Mutations in a minibinder against a PTS EIIB type-1 domain

The starting design is a 63-residue minibinder whose two helices lie against a mostly helical surface of a PTS EIIB type-1 domain-containing protein from Coriobacteriia.

Target sequence: MASIFERITEAFKSDDSEVVKEAVKAAATAGNILQAVGGKENVESVANCATRLRLTLKDTSKVDYAGCMAAGAIGIVKPEDEANGVHVVLGSDKVQNVTDAFKELL

Starting design: SLKELIKEIKEMISILISMIEEVNKDKKLSKKTKKIIRTILNTIIAFLVPILLKLKKLLKKNQ

All structures here are computer models, and all binding outcomes are predicted from them rather than measured.

Binder helix 2 supplies most of the contacts. Its Ala46, Phe47, Val49 and Pro50 cover a nonpolar patch formed by target Ala23, Val24, Ala27, Ala28 and Ala101, while its Ile51 meets target Ile8 and Phe12. Binder Arg38 and Asn42 engage target Gln35, and binder Lys54 and Lys56 form salt bridges with target Asp15 and Glu104, respectively. On helix 1, Leu5 touches target Ile4, Ile17 rests against target Lys40 and Leu105, and Glu21 lies near target Glu41. Each variant is compared with the parent sequence, the best design up to that point.

Variant 1. A46G is predicted to weaken binding greatly. In the parent, binder Ala46 sits against target Ala27 and Ala28; with glycine, the model finds no reliable placement for the binder. The lost methyl group probably fills a shallow space between the helices, and glycine may also loosen helix 2.

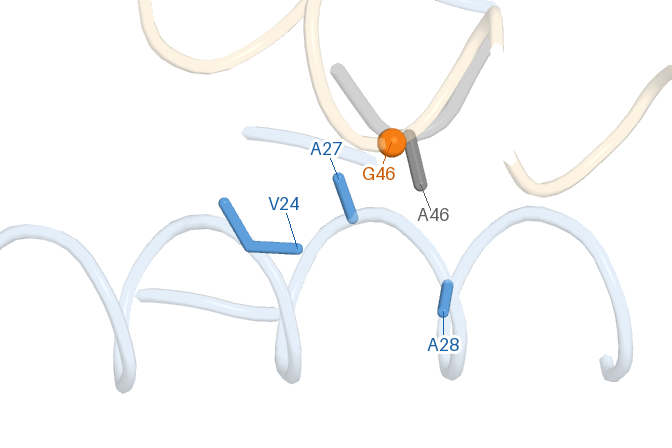
A46G beside target Val24, Ala27 and Ala28, with the old side chain gray, the new one orange and target residues blue. Only one of the repeated predictions is pictured each time, with dashes for its possible hydrogen bonds; only those that persist from model to model count as bonds in the text.

Variant 2. With E21L+P50A+L53P, computed binding goes far down, and the binder's position becomes uncertain. The mutations remove a like charge near target Glu41, but also replace binder Pro50, which covers target Ala23, Val24 and Ala27, and binder Leu53, which lies along target Asp100 and Glu104. A new proline could distort helix 2, though its effect is not isolated.

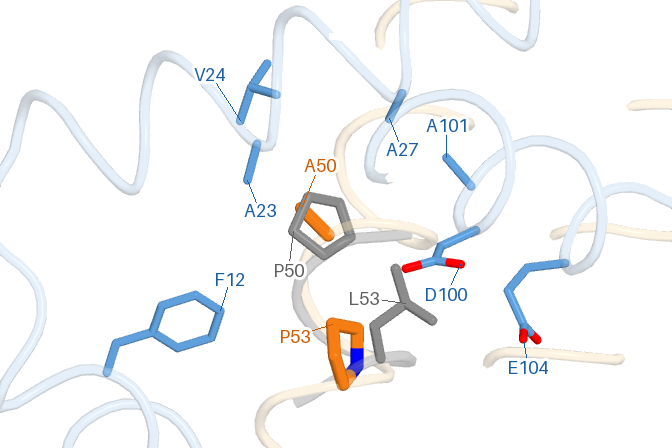
P50A+L53P laid onto the parent's pose, near target Ala23, Val24, Ala27, Asp100 and Glu104.

Variant 3. The modelled interface deteriorates sharply with V49F+L52F. Binder Val49 normally fits against target Ala27 and Ala101, and binder Leu52 against target Glu104. No dependable complex emerges with the two phenylalanines, which may be too bulky for helices that approach this closely.

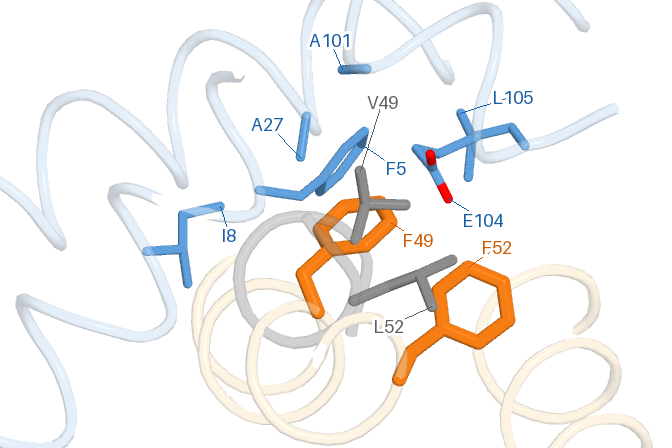
V49F+L52F with target Ala27, Ala101, Glu104 and Leu105.

Variant 4. I51G+K56N lowers computed binding steeply, leaving no well-defined docking arrangement. Glycine removes the binder side chain that meets target Ile8 and Phe12, and asparagine lacks the charge that pairs binder Lys56 with target Glu104. Either loss could be responsible.

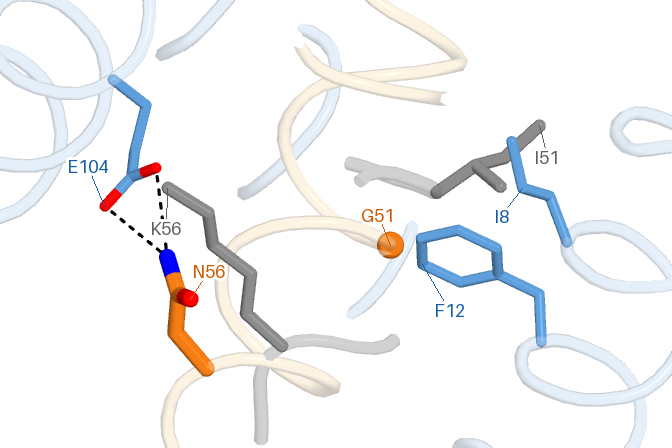
I51G+K56N with target Ile8, Phe12 and Glu104.

Variant 5. R38N+F47L+V49I is predicted to weaken binding. Binder Asn38 hydrogen-bonds to target Gln35 where arginine simply touched it, and binder Leu47 keeps the contact with target Val24. Binder Ile49 retains target Ala27 and Ala101 while also reaching Glu104 and Leu105. These retained and added contacts do not explain the decline.

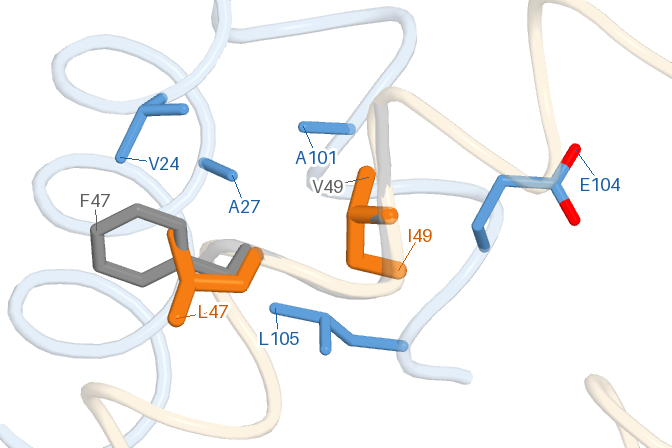
F47L+V49I with target Val24, Ala27, Ala101, Glu104 and Leu105.

Variant 6. With L5D, computed binding goes up greatly. The aspartate on binder helix 1 keeps leucine's contact with target Ile4 and adds a salt bridge to target Arg7. As this is the only mutation, the gain belongs to it, most likely because a carboxylate complements the arginine's positive charge. L5D is carried into the parent sequence.

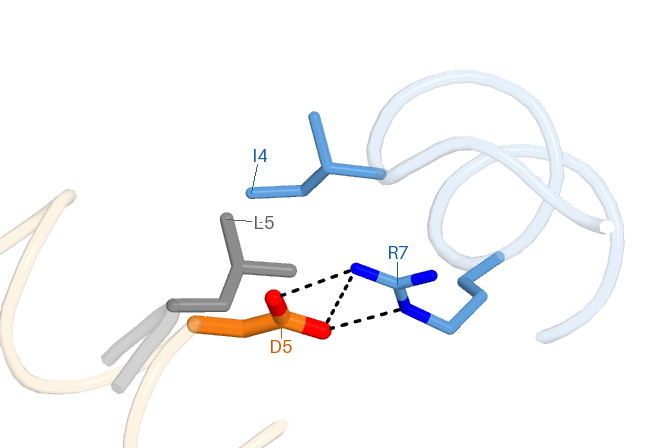
L5D beside target Ile4 and Arg7.

Variant 7. D5L+K60E makes the modelled interface deteriorate markedly. The restored binder Leu5 touches target Ile4 and Arg7 but cannot form the salt bridge. Binder position 60 has no persistent target contact as either lysine or glutamate. Read alongside variant 6, this suggests that touching the arginine is no substitute for pairing with its charge.

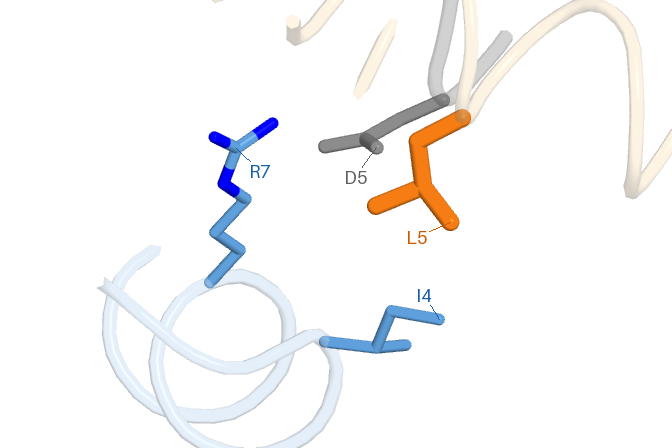
D5L beside target Ile4 and Arg7.

Variant 8. For I17L+V49Y, the prediction is much weaker binding. Binder position 17 contacts target Leu105 with either side chain. Binder Tyr49 keeps target Ala27 and Ala101 and extends to Ala23 and Glu104, but its neighbours shift: binder Pro50 trades target Ala27 for Val20, and binder Leu53 leaves target Asp100 and Glu104. The large ring plausibly displaces helix 2, in keeping with variant 3.

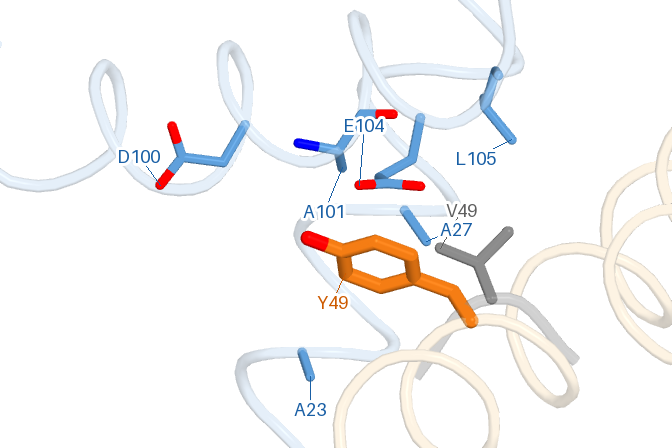
V49Y among target Ala23, Ala27, Asp100, Ala101 and Glu104.

Variant 9. Computed binding drops a long way with E21D+L52A+K54Q. Binder Gln54 hydrogen-bonds to target Asp15 and the Ala11 backbone and still touches Phe12, but lysine's salt bridge is gone. Binder Ala52 only grazes target Glu104, and binder Asp21 no longer approaches target Glu41. Target Glu104 gains a salt bridge from binder Lys10 and a contact from binder Val49, apparently too little to offset the lost charge pair and leucine contact.

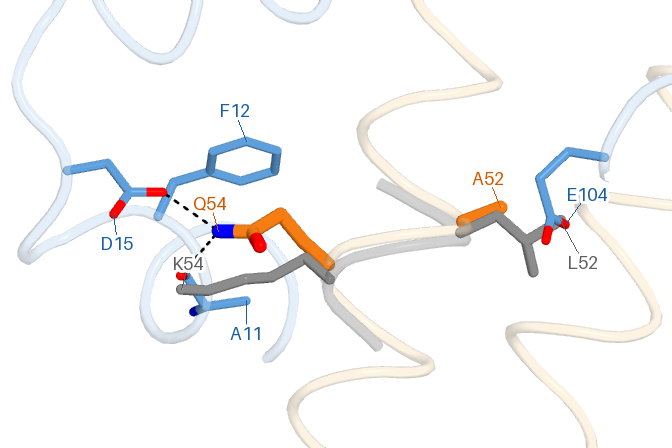
L52A+K54Q with target Ala11, Phe12, Asp15 and Glu104.

Variant 10. The modelled interface improves with S14D+P50V. Binder Ser14 has no lasting partner, whereas Asp14 forms a salt bridge with target Lys40. Binder Val50 keeps target Ala23 and Val24 and exchanges Ala27 for Phe12. Elsewhere, binder Leu2 reaches target Arg7, and binder Lys10 and Asn42 hydrogen-bond to the backbones of target Glu104 and Ala28, respectively. The new charge pair and a more regular helix without proline may both help. Both mutations join the parent sequence.

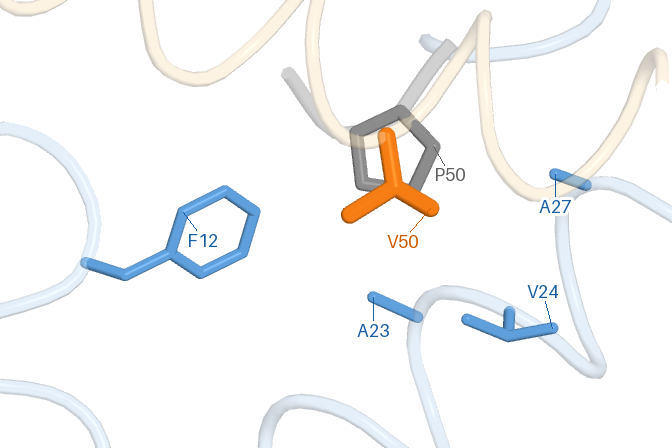
P50V with target Phe12, Ala23, Val24 and Ala27.

Variant 11. D5L+N42D is predicted to weaken binding substantially. Binder Leu5 keeps target Ile4 but again gives up the salt bridge to Arg7. In the parent, binder Asn42 lies over target Gly31 and hydrogen-bonds to Asn32 and the Ala28 backbone; aspartate merely brushes Asn32. A carboxylate cannot donate a hydrogen bond to a backbone carbonyl, which may add to the cost of reverting position 5.

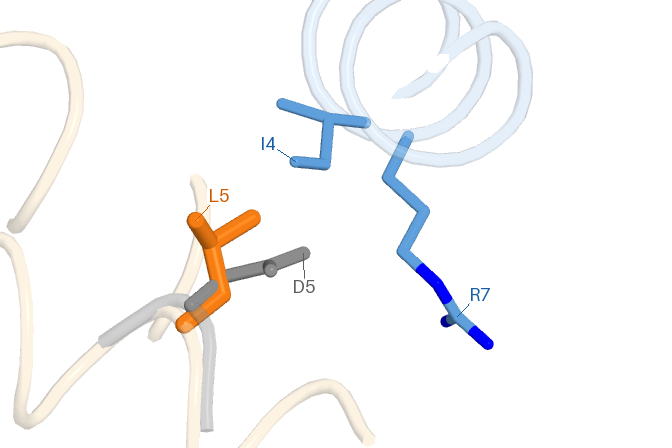
D5L with target Ile4 and Arg7.

Variant 12. With I17V+N24R+F47I, computed binding goes up. Binder Val17 stays against target Lys40 but loses Leu105, binder Arg24 rests on target Gln35 in place of a hydrogen bond, and binder Ile47 gives up phenylalanine's contact with target Val24. The contacts thin out and so do not account for the gain. All three mutations are carried forward, with no way to apportion credit.

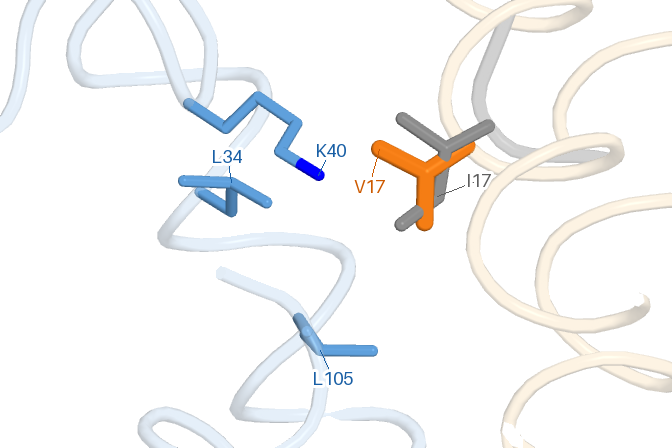
I17V near target Leu34, Lys40 and Leu105.

Variant 13. Under A46K+L53R+L55H, the modelled interface deteriorates severely, and the binder cannot be placed with confidence. Lysine puts a long, charged chain where binder Ala46 meets target Ala27 and Ala28, a likely source of crowding. The binder also loses Leu53, next to target Asp100 and Glu104, and Leu55, next to target Arg7 and Ile8, so the cause may be shared.

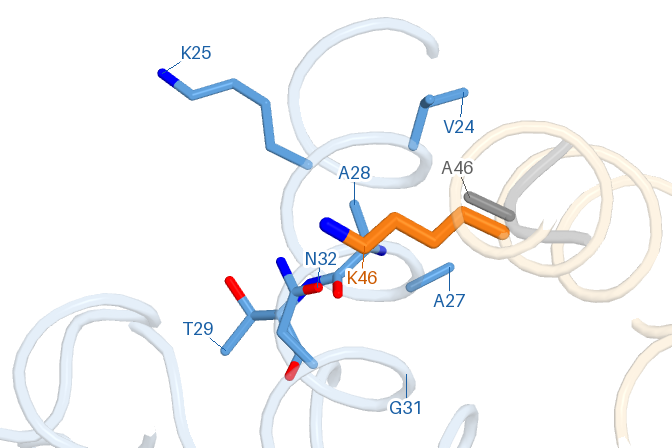
A46K laid onto the parent's pose, near target Val24, Ala27, Ala28 and Gly31.

Variant 14. K10P+I13L+K54R sends computed binding far down. Binder Arg54 reproduces lysine's contacts with target Ala11, Phe12 and Asp15, and binder position 13 remains marginal. Binder Pro10 loses lysine's hydrogen bonds to the backbones of target Glu104 and Leu106, while binder Asn42 leaves target Ala28 and Gly31 and bonds to Gln35. Proline within helix 1 is the likeliest cause, though it is not tested alone.

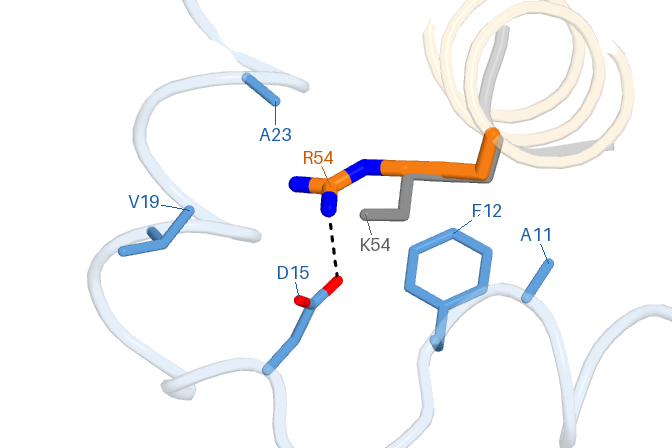
K54R with target Ala11, Phe12 and Asp15.

Variant 15. N42L is predicted to weaken binding. Binder Leu42 still covers target Gly31, but the hydrogen bonds to target Asn32 and the Ala28 backbone disappear. Since leucine is broadly similar in shape to asparagine, this single mutation suggests that the polar amide is what suits the site.

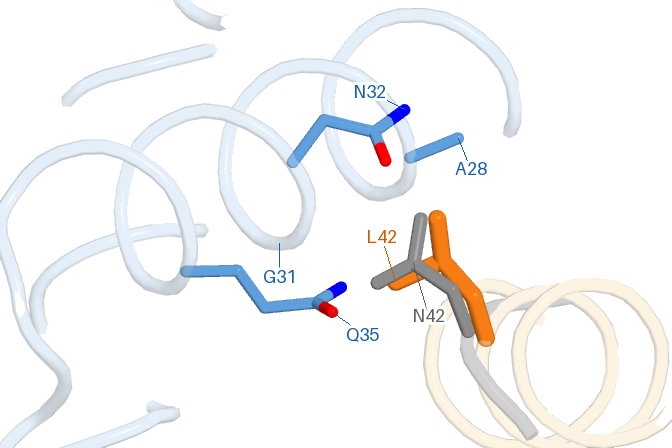
N42L with target Ala28, Gly31, Asn32 and Gln35.

Variant 16. The modelled interface deteriorates with D5P+I20N. Binder Pro5 keeps the contact with target Ile4 without bridging to Arg7, and binder Asn20 hardly reaches target Gln35, against which isoleucine rested. The result fits a preference for negative charge at position 5, although the change at position 20 may contribute.

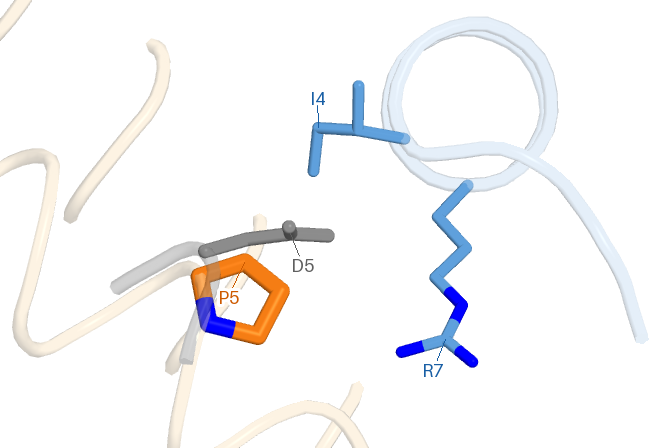
D5P beside target Ile4 and Arg7.

Variant 17. With L2I+K10L+L55E, computed binding falls heavily, and no trustworthy bound arrangement is found. In the parent, binder Leu2 touches target Arg7, binder Lys10 bonds to the backbones of target Glu104 and Leu106, and binder Leu55 lies against target Arg7 and Ile8. A leucine side chain cannot make those hydrogen bonds, and glutamate may sit poorly against the nonpolar isoleucine despite the nearby arginine.

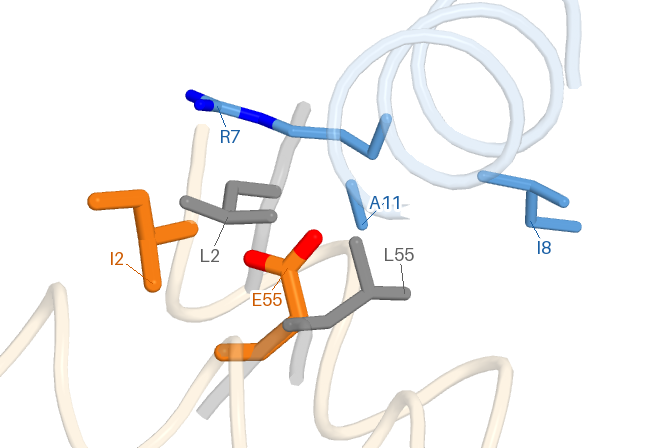
L2I+L55E with target Arg7, Ile8 and Ala11.

The best design overall is variant 12, which carries L5D+S14D+I17V+N24R+F47I+P50V relative to the start. Its predicted binding is far better than the starting design's, and its interface is modelled with confidence.

Final design: SLKEDIKEIKEMIDILVSMIEEVRKDKKLSKKTKKIIRTILNTIIAILVVILLKLKKLLKKNQ

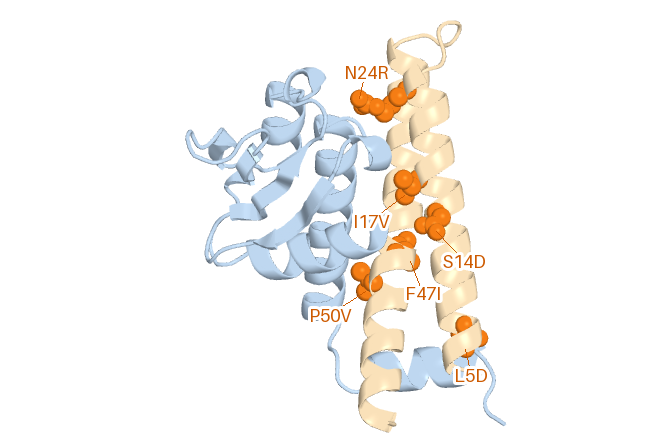
The whole final complex, with the target pale blue, the binder pale orange and side chains that differ from the start as orange spheres.

Against this target, the predictions favor a compact nonpolar centre surrounded by matched charges and hydrogen bonds. The clearest evidence comes from single mutations in the binder: aspartate is preferred at position 5, opposite target Arg7; alanine at 46, against target Ala27 and Ala28; and asparagine at 42, bonding to target Asn32 and the Ala28 backbone.

Combined mutations support the rest more tentatively. The models favor binder Val49 and Val50 over the target's alanine-rich patch, binder Ile51 and Leu55 around target Ile8, and binder Leu52 and Leu53 along target Glu104. At the edges, they favor binder Asp14, Lys54 and Lys56 paired with target Lys40, Asp15 and Glu104, respectively, and binder Lys10 bonding to the backbone at the target's C-terminal end. The predictions argue against side chains larger than valine at binder position 49, glycine or added charge in the nonpolar centre, new prolines within either helix, and any mutation that gives up these salt bridges.